# Fitting a minibinder to a GNAT acetyltransferase

The target was an Actinomycetes protein of the GNAT acetyltransferase family. Its binding site combined loops, helices and strands, with many aromatic side chains and several arginines.

Target sequence: MNPYTVVTAAPHHLEGARKVMLDTFYREFGYGYQPAWHWDVVDLEATYLLTARHTLIVALHGEEVVGTTAVRAGGPKSPPHPEWLARLYPDDSTAQLFRVYVAPAHRRHGLAREMVRRATRFVAGRYRSLYLHTDTRVPGAEAFWRSLAEPVYDARDGDPGRFQTLHLEIALPSAGQPQHERDGHERDRRPHRPPAGSGPVPQHRPAQRP

Starting binder, 71 residues long: SVLGRRPVNPEHQDLVAEALEKVKDEMSEDKIREITREYLKDKLSPEDVEVVVEAVVRIIPAQGSLYIDDD

Predicted complex (target, then binder):
């Protein structure tokens, strides 16, 4: 008997989802809610339920929300990144994962993987690419994301006092036009061929993340 | 993650929030540090300026897809 359910958020889940997000901000960052950065948390319904290009997924333990995963339209905005990365993931065809959180007492039950799978199904057929970034100073984050995604840019410089960001892409089963179609995306799966020769990006042909 | 591993000074809360607003579109970590220091230099001691700068630069990269210990 599995006590967990992973679903797309309904209006009655939103207070619980907000609590998971705010608790995570305080626990991991120390200063909690930051208005310029967490504006979606104030208005989860408008951001995720009333915006067709977005979705919020929750993990439930019984009726309690214990995990979140959010999808918003758009490519990289923050943290600092080179302009070529933003061009690789243009806003009109890129989805981004945000707020992939699981409450500490409910970790190690596969919830984040299940939420990300559901997010990937939502993204497939709606967007060309699914992008994310993660802070590799957060314990367990790098290993988790490398198991689900391909690195596309490693911004780390080895100094733990500076940003240690890894940028990744999740392969989509059949990315393409809004209407979902398998196949015919093989060349775009290697999202754009990077310029032939030695790009600074990871090479993408067959395995280019994508 | 370890709860509470960064000291939190409630008196700095608004300064951290304002600094984050000023640098939200900045694409250089060096500029993020510079702008934050310039904002704070006449508001805090030099030591406390650095405390807030470090808070800002630790918050920014953690905004995206974050902590998962799900394996």
């Amino acid at each position: 008997m599995n006590p967990y359910t992973v679903v797309t958020a309904a209006p009655h889940h939103l207070e619980g989802a907000r609590k998971v997000m705010l608790d995570t901000f305080y626990r991991e960052f120390g200063y909690g809610y930051q208005p310029a950065w967490h504006w979606d948390v104030v208005d989860l319904e408008a951001t995720y339920l009333l915006t067709a290009r977005h979705t919020l997924i929750v993990a439930l333990h019984g009726e309690e929300v214990v995990g979140t995963t959010a999808v918003r339209a758009g490519g990289p905005k923050s943290p600092p990144h080179p302009e070529w990365l933003a061009r690789l993931y243009p806003d009109d065809s890129t989805a981004q994962l945000f707020r992939v959180y699981v409450a500490p007492a409910h970790r190690r039950h596969g919830l984040a993987r299940e939420m990300v799978r559901r997010a990937t199904r939502f993204v497939a057929g709606r967007y060309r690419s699914l992008y994310l970034h993660t802070d590799t100073r957060v314990p367990g984050a790098e290993a988790f994301w490398r198991s689900l995604a391909e690195p596309v840019y490693d911004a780390r410089d080895g100094d733990p006092g500076r940003f240690q960001t890894l940028h990744l892409e999740i392969a989509l089963p059949s990315a393409g036009q809004p209407q979902h179609e398998r196949d015919g995306h093989e060349r775009d799966r290697r999202p754009h061929r990077p310029p032939a020769g030695s790009g600074p990006v990871p090479q993408h042909r067959p395995a280019q993340r994508p | 993650s370890v709860l509470g591993r960064r000291p939190v000074n409630p008196e700095h809360q608004d300064l951290v929030a304002e600094a984050l607003e000023k640098v939200k579109d900045e694409m250089s970590e060096d500029k993020i540090r510079e702008i934050t220091r310039e904002y704070l230099k006449d508001k805090l001691s030099p030591e406390d300026v650095e405390v807030v700068v470090e808070a800002v630069v630790r918050i920014i990269p953690a905004q995206g897809s974050l902590y998962i210990d799900d394996d």

In the starting model, the binder's first helix lay against target Tyr31, Gln34 and Trp37, and its second met target Arg162 and Phe163. The third helix spanned both patches, and the tail after it ran past target His133 toward Phe144 and Arg108.

Nothing was measured in a lab: the structures were predicted, and each outcome was computed from the modelled interface. Every round made substitutions in the baseline, meaning the best binder so far.

## The arginine contacts and the tail

Round 1 put glycine in place of Glu29 and glutamate in place of Asp71. The design ranked lower and was dropped. Binder Glu29 had formed a salt bridge with target Arg162 and a hydrogen bond to the backbone of target Phe163, while Asp71 had paired with target Arg113. The variant could not be placed reliably. Glycine removes the charge and tends to loosen helices, making it a plausible but unproven cause.

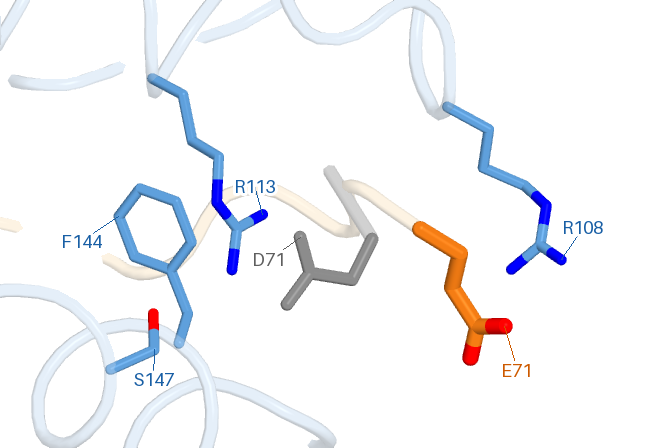
Glutamate (orange) in place of binder Asp71 (gray), with target Arg108, Arg113 and Phe144 in blue. In every panel, a dashed line is a polar contact in that particular model; the text follows the consensus of the predictions, so the two can differ.

Round 2 tried tyrosine in place of both Arg6 and Arg58, and leucine in place of Gln63. Predicted binding was essentially unchanged, so the baseline stayed. Tyr58 rested against target Arg137, replacing a close pairing of positive charges. Leu63 added contact with target Tyr31 but gave up a hydrogen bond to target His38, and Tyr6 found no lasting partner. Gains and losses may have cancelled.

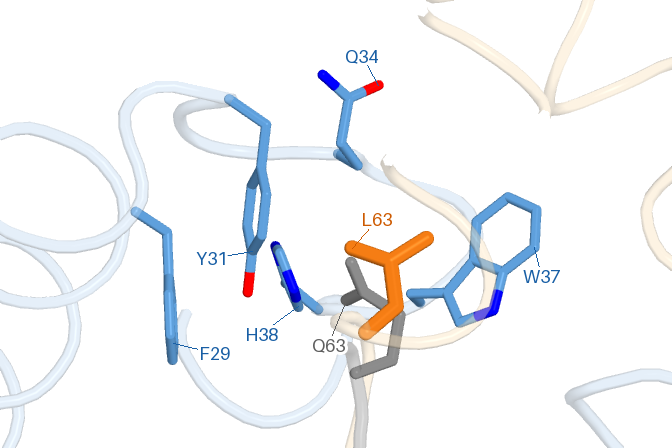
Leucine in place of binder Gln63, with target Tyr31, Trp37 and His38.

Round 3 brought methionine in place of Val57, asparagine in place of Gly64 and tyrosine in place of Asp69. The modelled interaction got stronger, and this became the baseline. Met57 kept the contact with target Phe163. Asn64 exchanged glycine's backbone hydrogen bonds for packing against target Phe98 and His133, while Tyr69 lost the salt bridge to target Arg108 and only grazed the surface. Better filling at position 64 could explain the gain, though it was not tested alone.

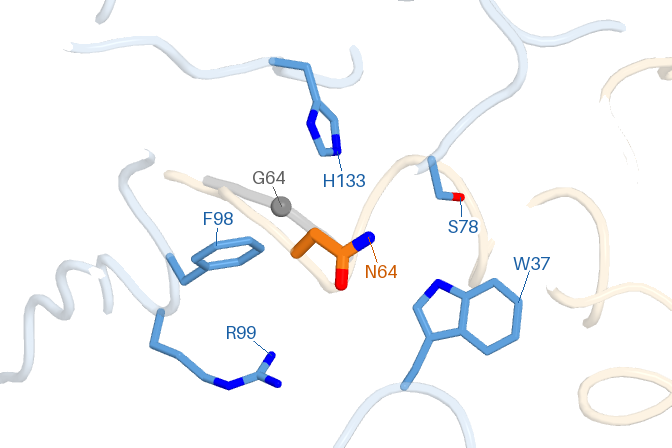
Asparagine in place of binder Gly64, with target Phe98, Arg99 and His133.

## The first helix and the tail

Round 4 placed alanine in place of Val16, tyrosine in place of Lys24 and phenylalanine in place of Leu66. A large predicted loss ruled them out. Lys24 had leaned on target Trp37 and Leu66 on target Phe29, with Val16 just reaching target Gln34. The new rings may have been too bulky, but there was no dependable model of the complex to check.

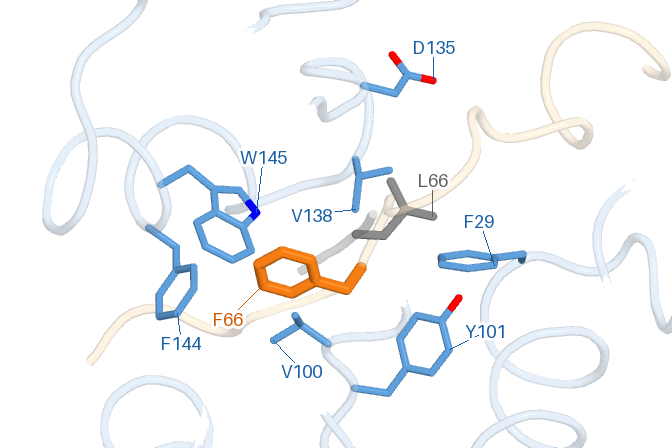
Phenylalanine in place of binder Leu66, with target Phe29, Val100 and Trp145.

With serine in place of Leu20, lysine in place of Glu26 and arginine in place of Tyr69, round 5 ranked far lower and was discarded. The binder's position became uncertain. Of the original residues, only Leu20 had been firmly engaged, against target Gln34 and Trp37. A small polar serine would probably cover that surface poorly.

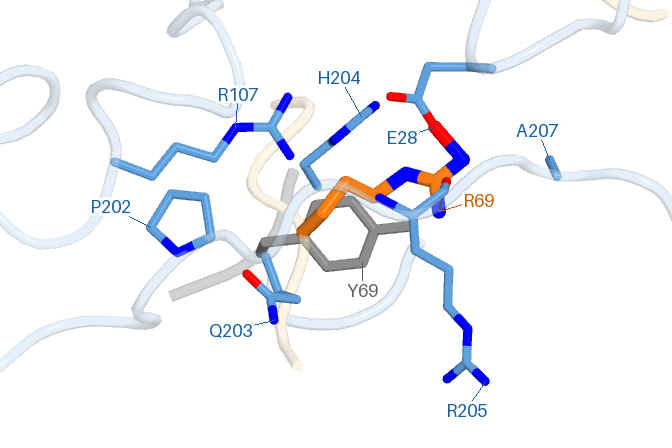
Arginine in place of binder Tyr69, with target residues including Glu28 and Arg107.

Round 6 used leucine in place of Gln13, glutamine in place of Tyr69 and glutamate in place of Asp70. It was predicted to bind worse and was not kept. Glu70 gained hydrogen bonds to the backbone of target Leu111 and Ala112, and position 69 remained peripheral. Leucine, however, could not reproduce Gln13's hydrogen bond to the backbone of target Tyr33, a loss that may have outweighed the new tail contacts.

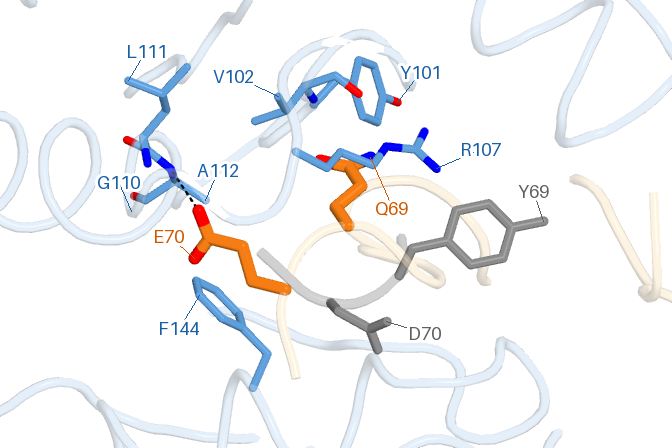
Glutamate in place of binder Asp70 and glutamine in place of Tyr69, with target Leu111, Ala112 and Phe144.

## Around the target's Pro79 and Phe163

Round 7 introduced tyrosine in place of Met27, methionine in place of Ile60 and phenylalanine in place of Pro61. The result was a predicted gain and a new baseline. Tyr27 settled on target Pro79, while Met60 and Phe61 narrowed their predecessors' contacts to target Trp37 and Phe163, respectively. The binder also shifted, forming a backbone hydrogen bond between its Val2 and target Glu28 but losing Glu29's salt bridge. Aromatic rings pack well against proline and each other, and removing a proline can relax a helix, so several effects may have contributed.

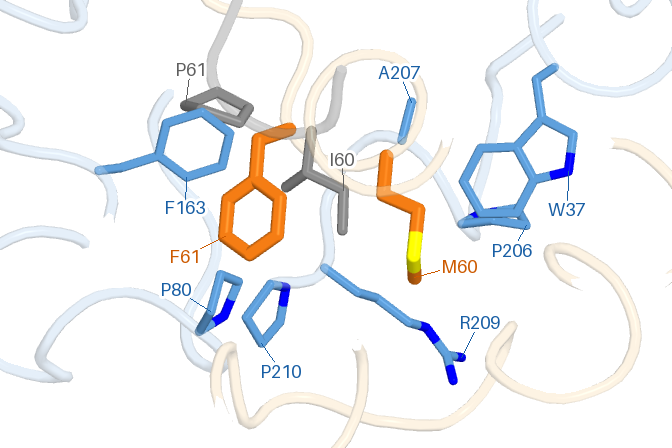
Phenylalanine in place of binder Pro61 and methionine in place of Ile60, with target Trp37, Pro80 and Phe163.

Round 8 restored three starting residues: methionine in place of Tyr27, isoleucine in place of Met60 and glycine in place of Asn64. The modelled interaction weakened, and the baseline held. Gly64 only skimmed target Phe98 and His133, and as the binder moved, its Gln13 and Ala55 lost contacts with target Tyr31. Phe61 was still present, suggesting that at least one of the removed side chains mattered in its own right.

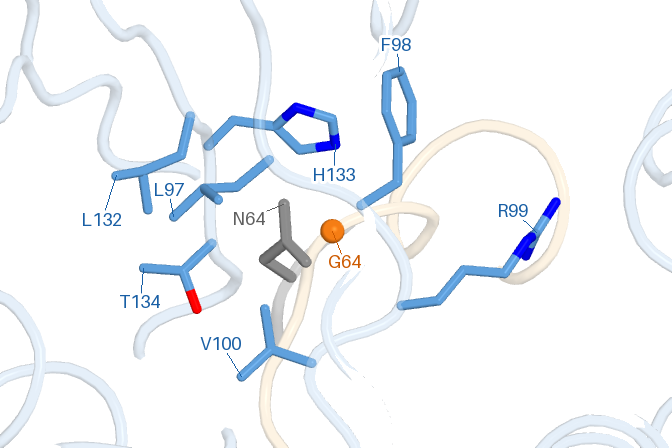
Glycine in place of binder Asn64, with target Phe98, Arg99 and His133.

## The target's Tyr31 loop and the binder's tail

Round 9 tested serine in place of Val8, asparagine in place of Glu29 and glutamate in place of Tyr69. The design fell far down the ranking and was set aside. Val8 had shared a backbone hydrogen bond with target Gly30, and binder Glu29 had still touched target Arg162 and Phe163. No trustworthy arrangement emerged. As in round 1, losing Glu29 accompanied a decline, but again other substitutions came with it.

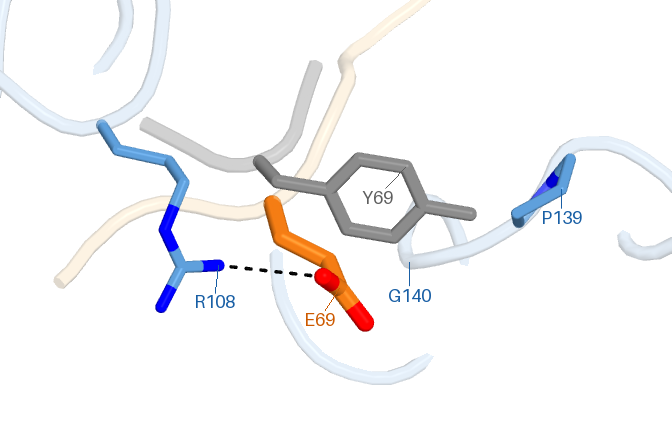
Glutamate in place of binder Tyr69, with target Arg108, Pro139 and Gly140.

In round 10, histidine in place of Gln13 and phenylalanine in place of Tyr69 gave a predicted loss, and neither was retained. Gln13 had been hydrogen bonded to target Gln34 and the backbone of target Tyr31, whereas histidine merely brushed that loop. Position 69 stayed loosely engaged, so the missing glutamine bonds seem the likelier explanation.

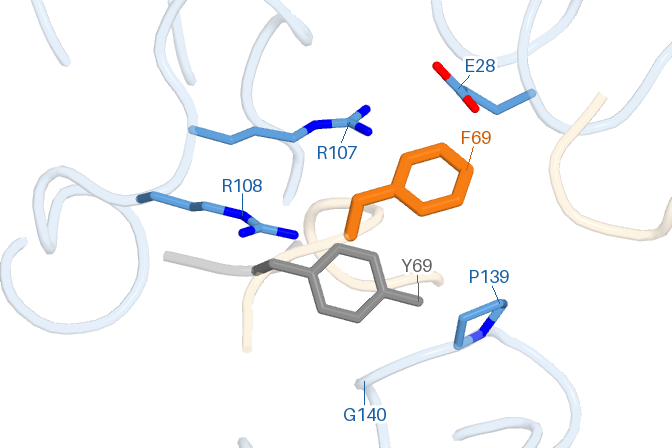
Phenylalanine in place of binder Tyr69, with target Glu28, Arg107 and Pro139.

Round 11 combined phenylalanine in place of Leu20 with tyrosine in place of Ser65. Predicted binding was much worse, leaving the baseline intact. Leu20 had fitted against target Gln34 and Trp37, and Ser65 had lightly touched target Thr134 and Asp135. Either ring might have crowded its surroundings, although the complex was too uncertain to show this.

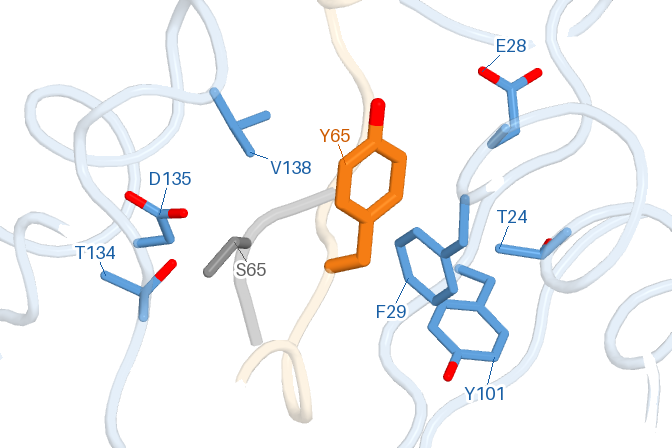
Tyrosine in place of binder Ser65, with target Phe29, Thr134 and Asp135.

Round 12 put leucine in place of Ile32, phenylalanine in place of Ala55 and glutamate in place of Ile59. It ranked far lower and was rejected. Ile32 had lacked a consistent partner, but Ala55 had met target Tyr31, and Ile59 had nestled among target Tyr31, Trp37 and His38. Burying a charge among those rings would probably be costly. With no reliable placement of the variant, crowding at position 55 also remained possible.

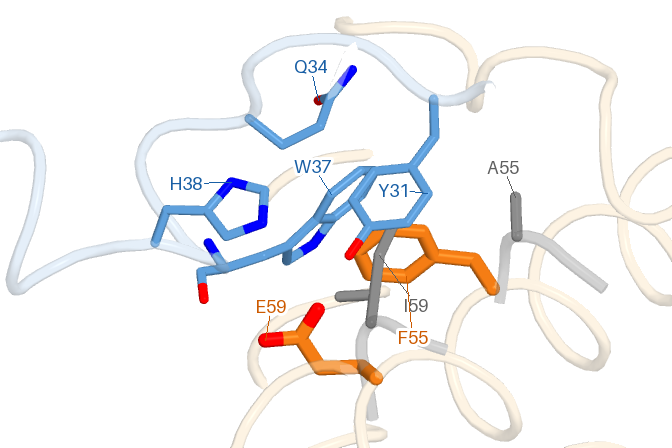
Glutamate in place of binder Ile59 and phenylalanine in place of Ala55, with target Tyr31, Trp37 and His38.

Round 13 tried tyrosine in place of Ala55, isoleucine in place of Ala62 and phenylalanine in place of Ser65. The modelled interaction became much weaker, so none carried forward. Each larger side chain found new contacts: Tyr55 with the backbone of target Gly32, and Ile62 and Phe65 with target Phe29, among others. Yet the binder shifted, and its Val2, Pro7 and Val8 lost contacts with target Glu28 and Gly30. The added bulk appears to have disturbed the wider fit.

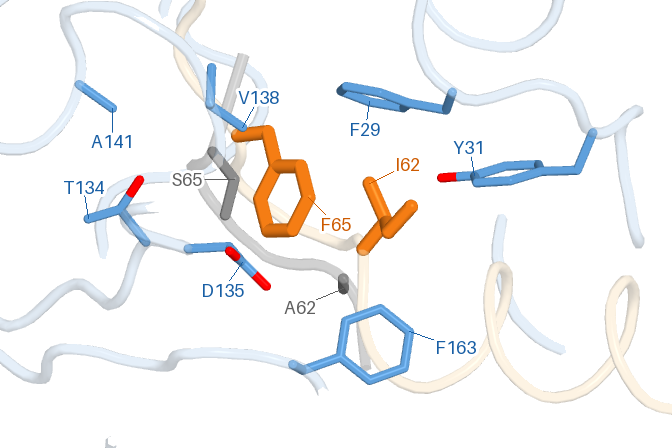
Phenylalanine in place of binder Ser65 and isoleucine in place of Ala62, with target Phe29, Tyr31 and Asp135.

## The chain ends and the helical face

Round 14 used methionine in place of Leu3, leucine in place of Glu26 and glycine in place of Asp70. The ranking hardly moved, and the baseline was kept. Position 3 traded target Arg137 for Val138, position 26 still had no stable contact, and Gly70 lost a backbone hydrogen bond to target Arg108. These positions seemed tolerant, at least in this combination.

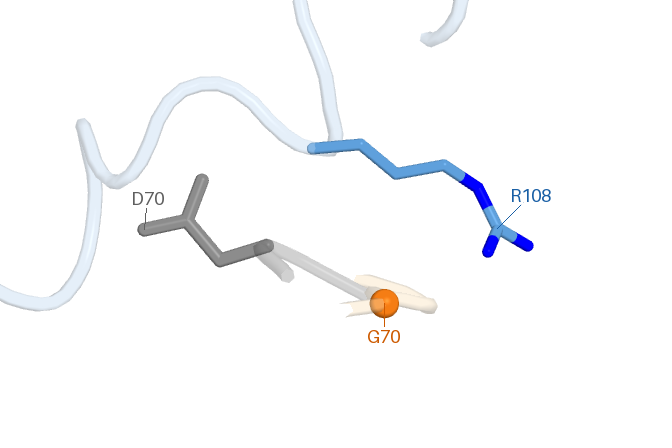
Glycine in place of binder Asp70 near target Arg108, with the earlier binder overlaid on the new pose.

Glutamine in place of Phe61, lysine in place of Asp70 and glycine in place of Asp71 made up round 15. The design was predicted to bind worse and was dropped. Gln61 still reached target Phe163 and added a hydrogen bond to target Thr165, but binder Arg58 slipped off Phe163. The tail lost its backbone bond to target Arg108. Removing the ring, or the negative charges near the target's arginines, could account for the loss.

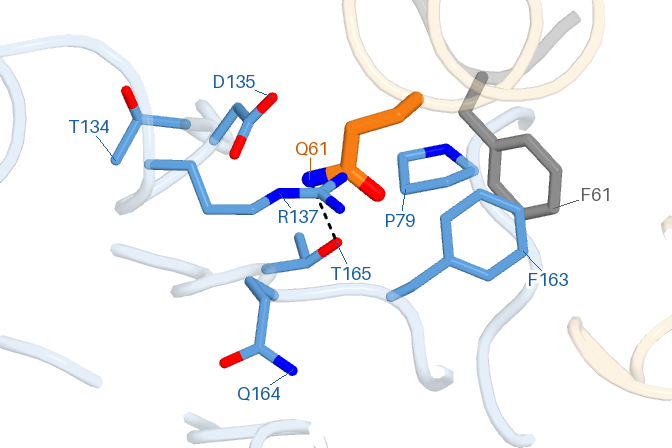
Glutamine in place of binder Phe61, with target Asp135, Phe163 and Thr165.

Round 16 paired leucine in place of Arg58 with glycine in place of Ala62. It ranked higher and became the baseline. Arg58 had formed a salt bridge with target Asp135, but had also sat near the positive target Arg137. Leucine kept the packing against target Tyr31 and Phe163 without that charge, and binder Arg33 was no longer close to Arg137 either. Reduced repulsion is a reasonable inference, although Gly62, which like alanine made no persistent contact, may have contributed.

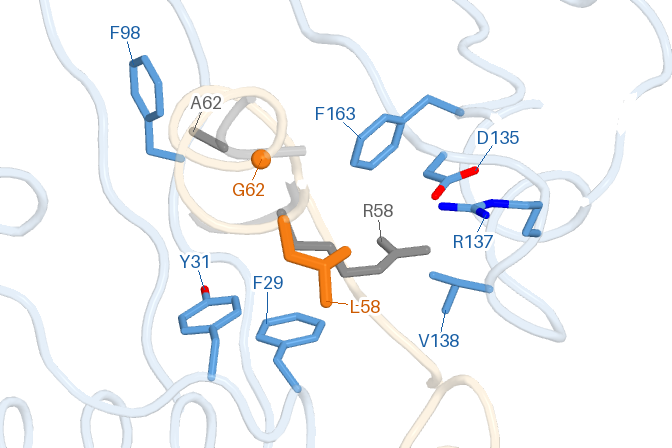
Leucine in place of binder Arg58 and glycine in place of Ala62, with target Tyr31, Asp135, Arg137 and Phe163.

Round 17 tested serine in place of Gln13 and leucine in place of Met60. The predicted loss was large, and neither was adopted. Serine retained hydrogen bonding to target Gln34 but not to the backbone of target Tyr31, perhaps because it is shorter. Leucine still lay against target Trp37. These modest contact changes do not fully explain so steep a drop.

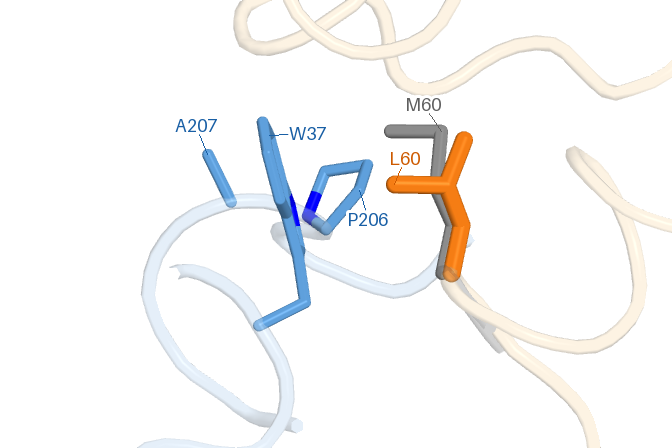
Leucine in place of binder Met60, with target Trp37, Pro206 and Ala207.

## The whole interface

The best design came from round 16 and ranked far above the start. It carried Met57, Asn64 and Tyr69 from round 3, Tyr27, Met60 and Phe61 from round 7, and the added Leu58 and Gly62.

Final sequence: SVLGRRPVNPEHQDLVAEALEKVKDEYSEDKIREITREYLKDKLSPEDVEVVVEAVMLIMFGQNSLYIYDD

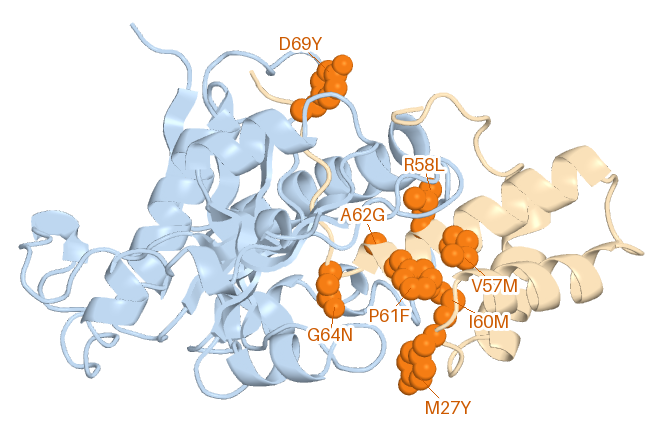
The final complex, with the target in pale blue, the binder in pale orange and side chains that differ from the start as orange spheres.

The predictions favored a hydrophobic third helix, with binder Met57, Leu58, Ile59, Met60 and Phe61 covering target Tyr31, Trp37 and Phe163. Around that core, they favored binder Leu20 against target Trp37, Tyr27 against target Pro79 and Pro80, and Asn64 against target Phe98. Binder Leu66, Tyr67 and Ile68 extended the nonpolar packing along the tail.

Among polar residues, glutamine at binder position 13 had the most consistent support: it hydrogen bonded to the target's Tyr31 loop, and every design replacing it ranked lower. The favored design also kept binder Glu29 and Asp30 beside target Arg162, and backbone bonds from binder Val2 and Val8 to target Glu28 and Gly30.

Because substitutions always came in groups, the preferences at single positions remain inferences. With that limit, the predictions argued against added bulk across binder positions 55, 62 and 65, a charge at 59, serine or phenylalanine at 20, and a positive side chain at 58 near target Arg137. They favored keeping the overall fit over adding local contacts that disturbed it.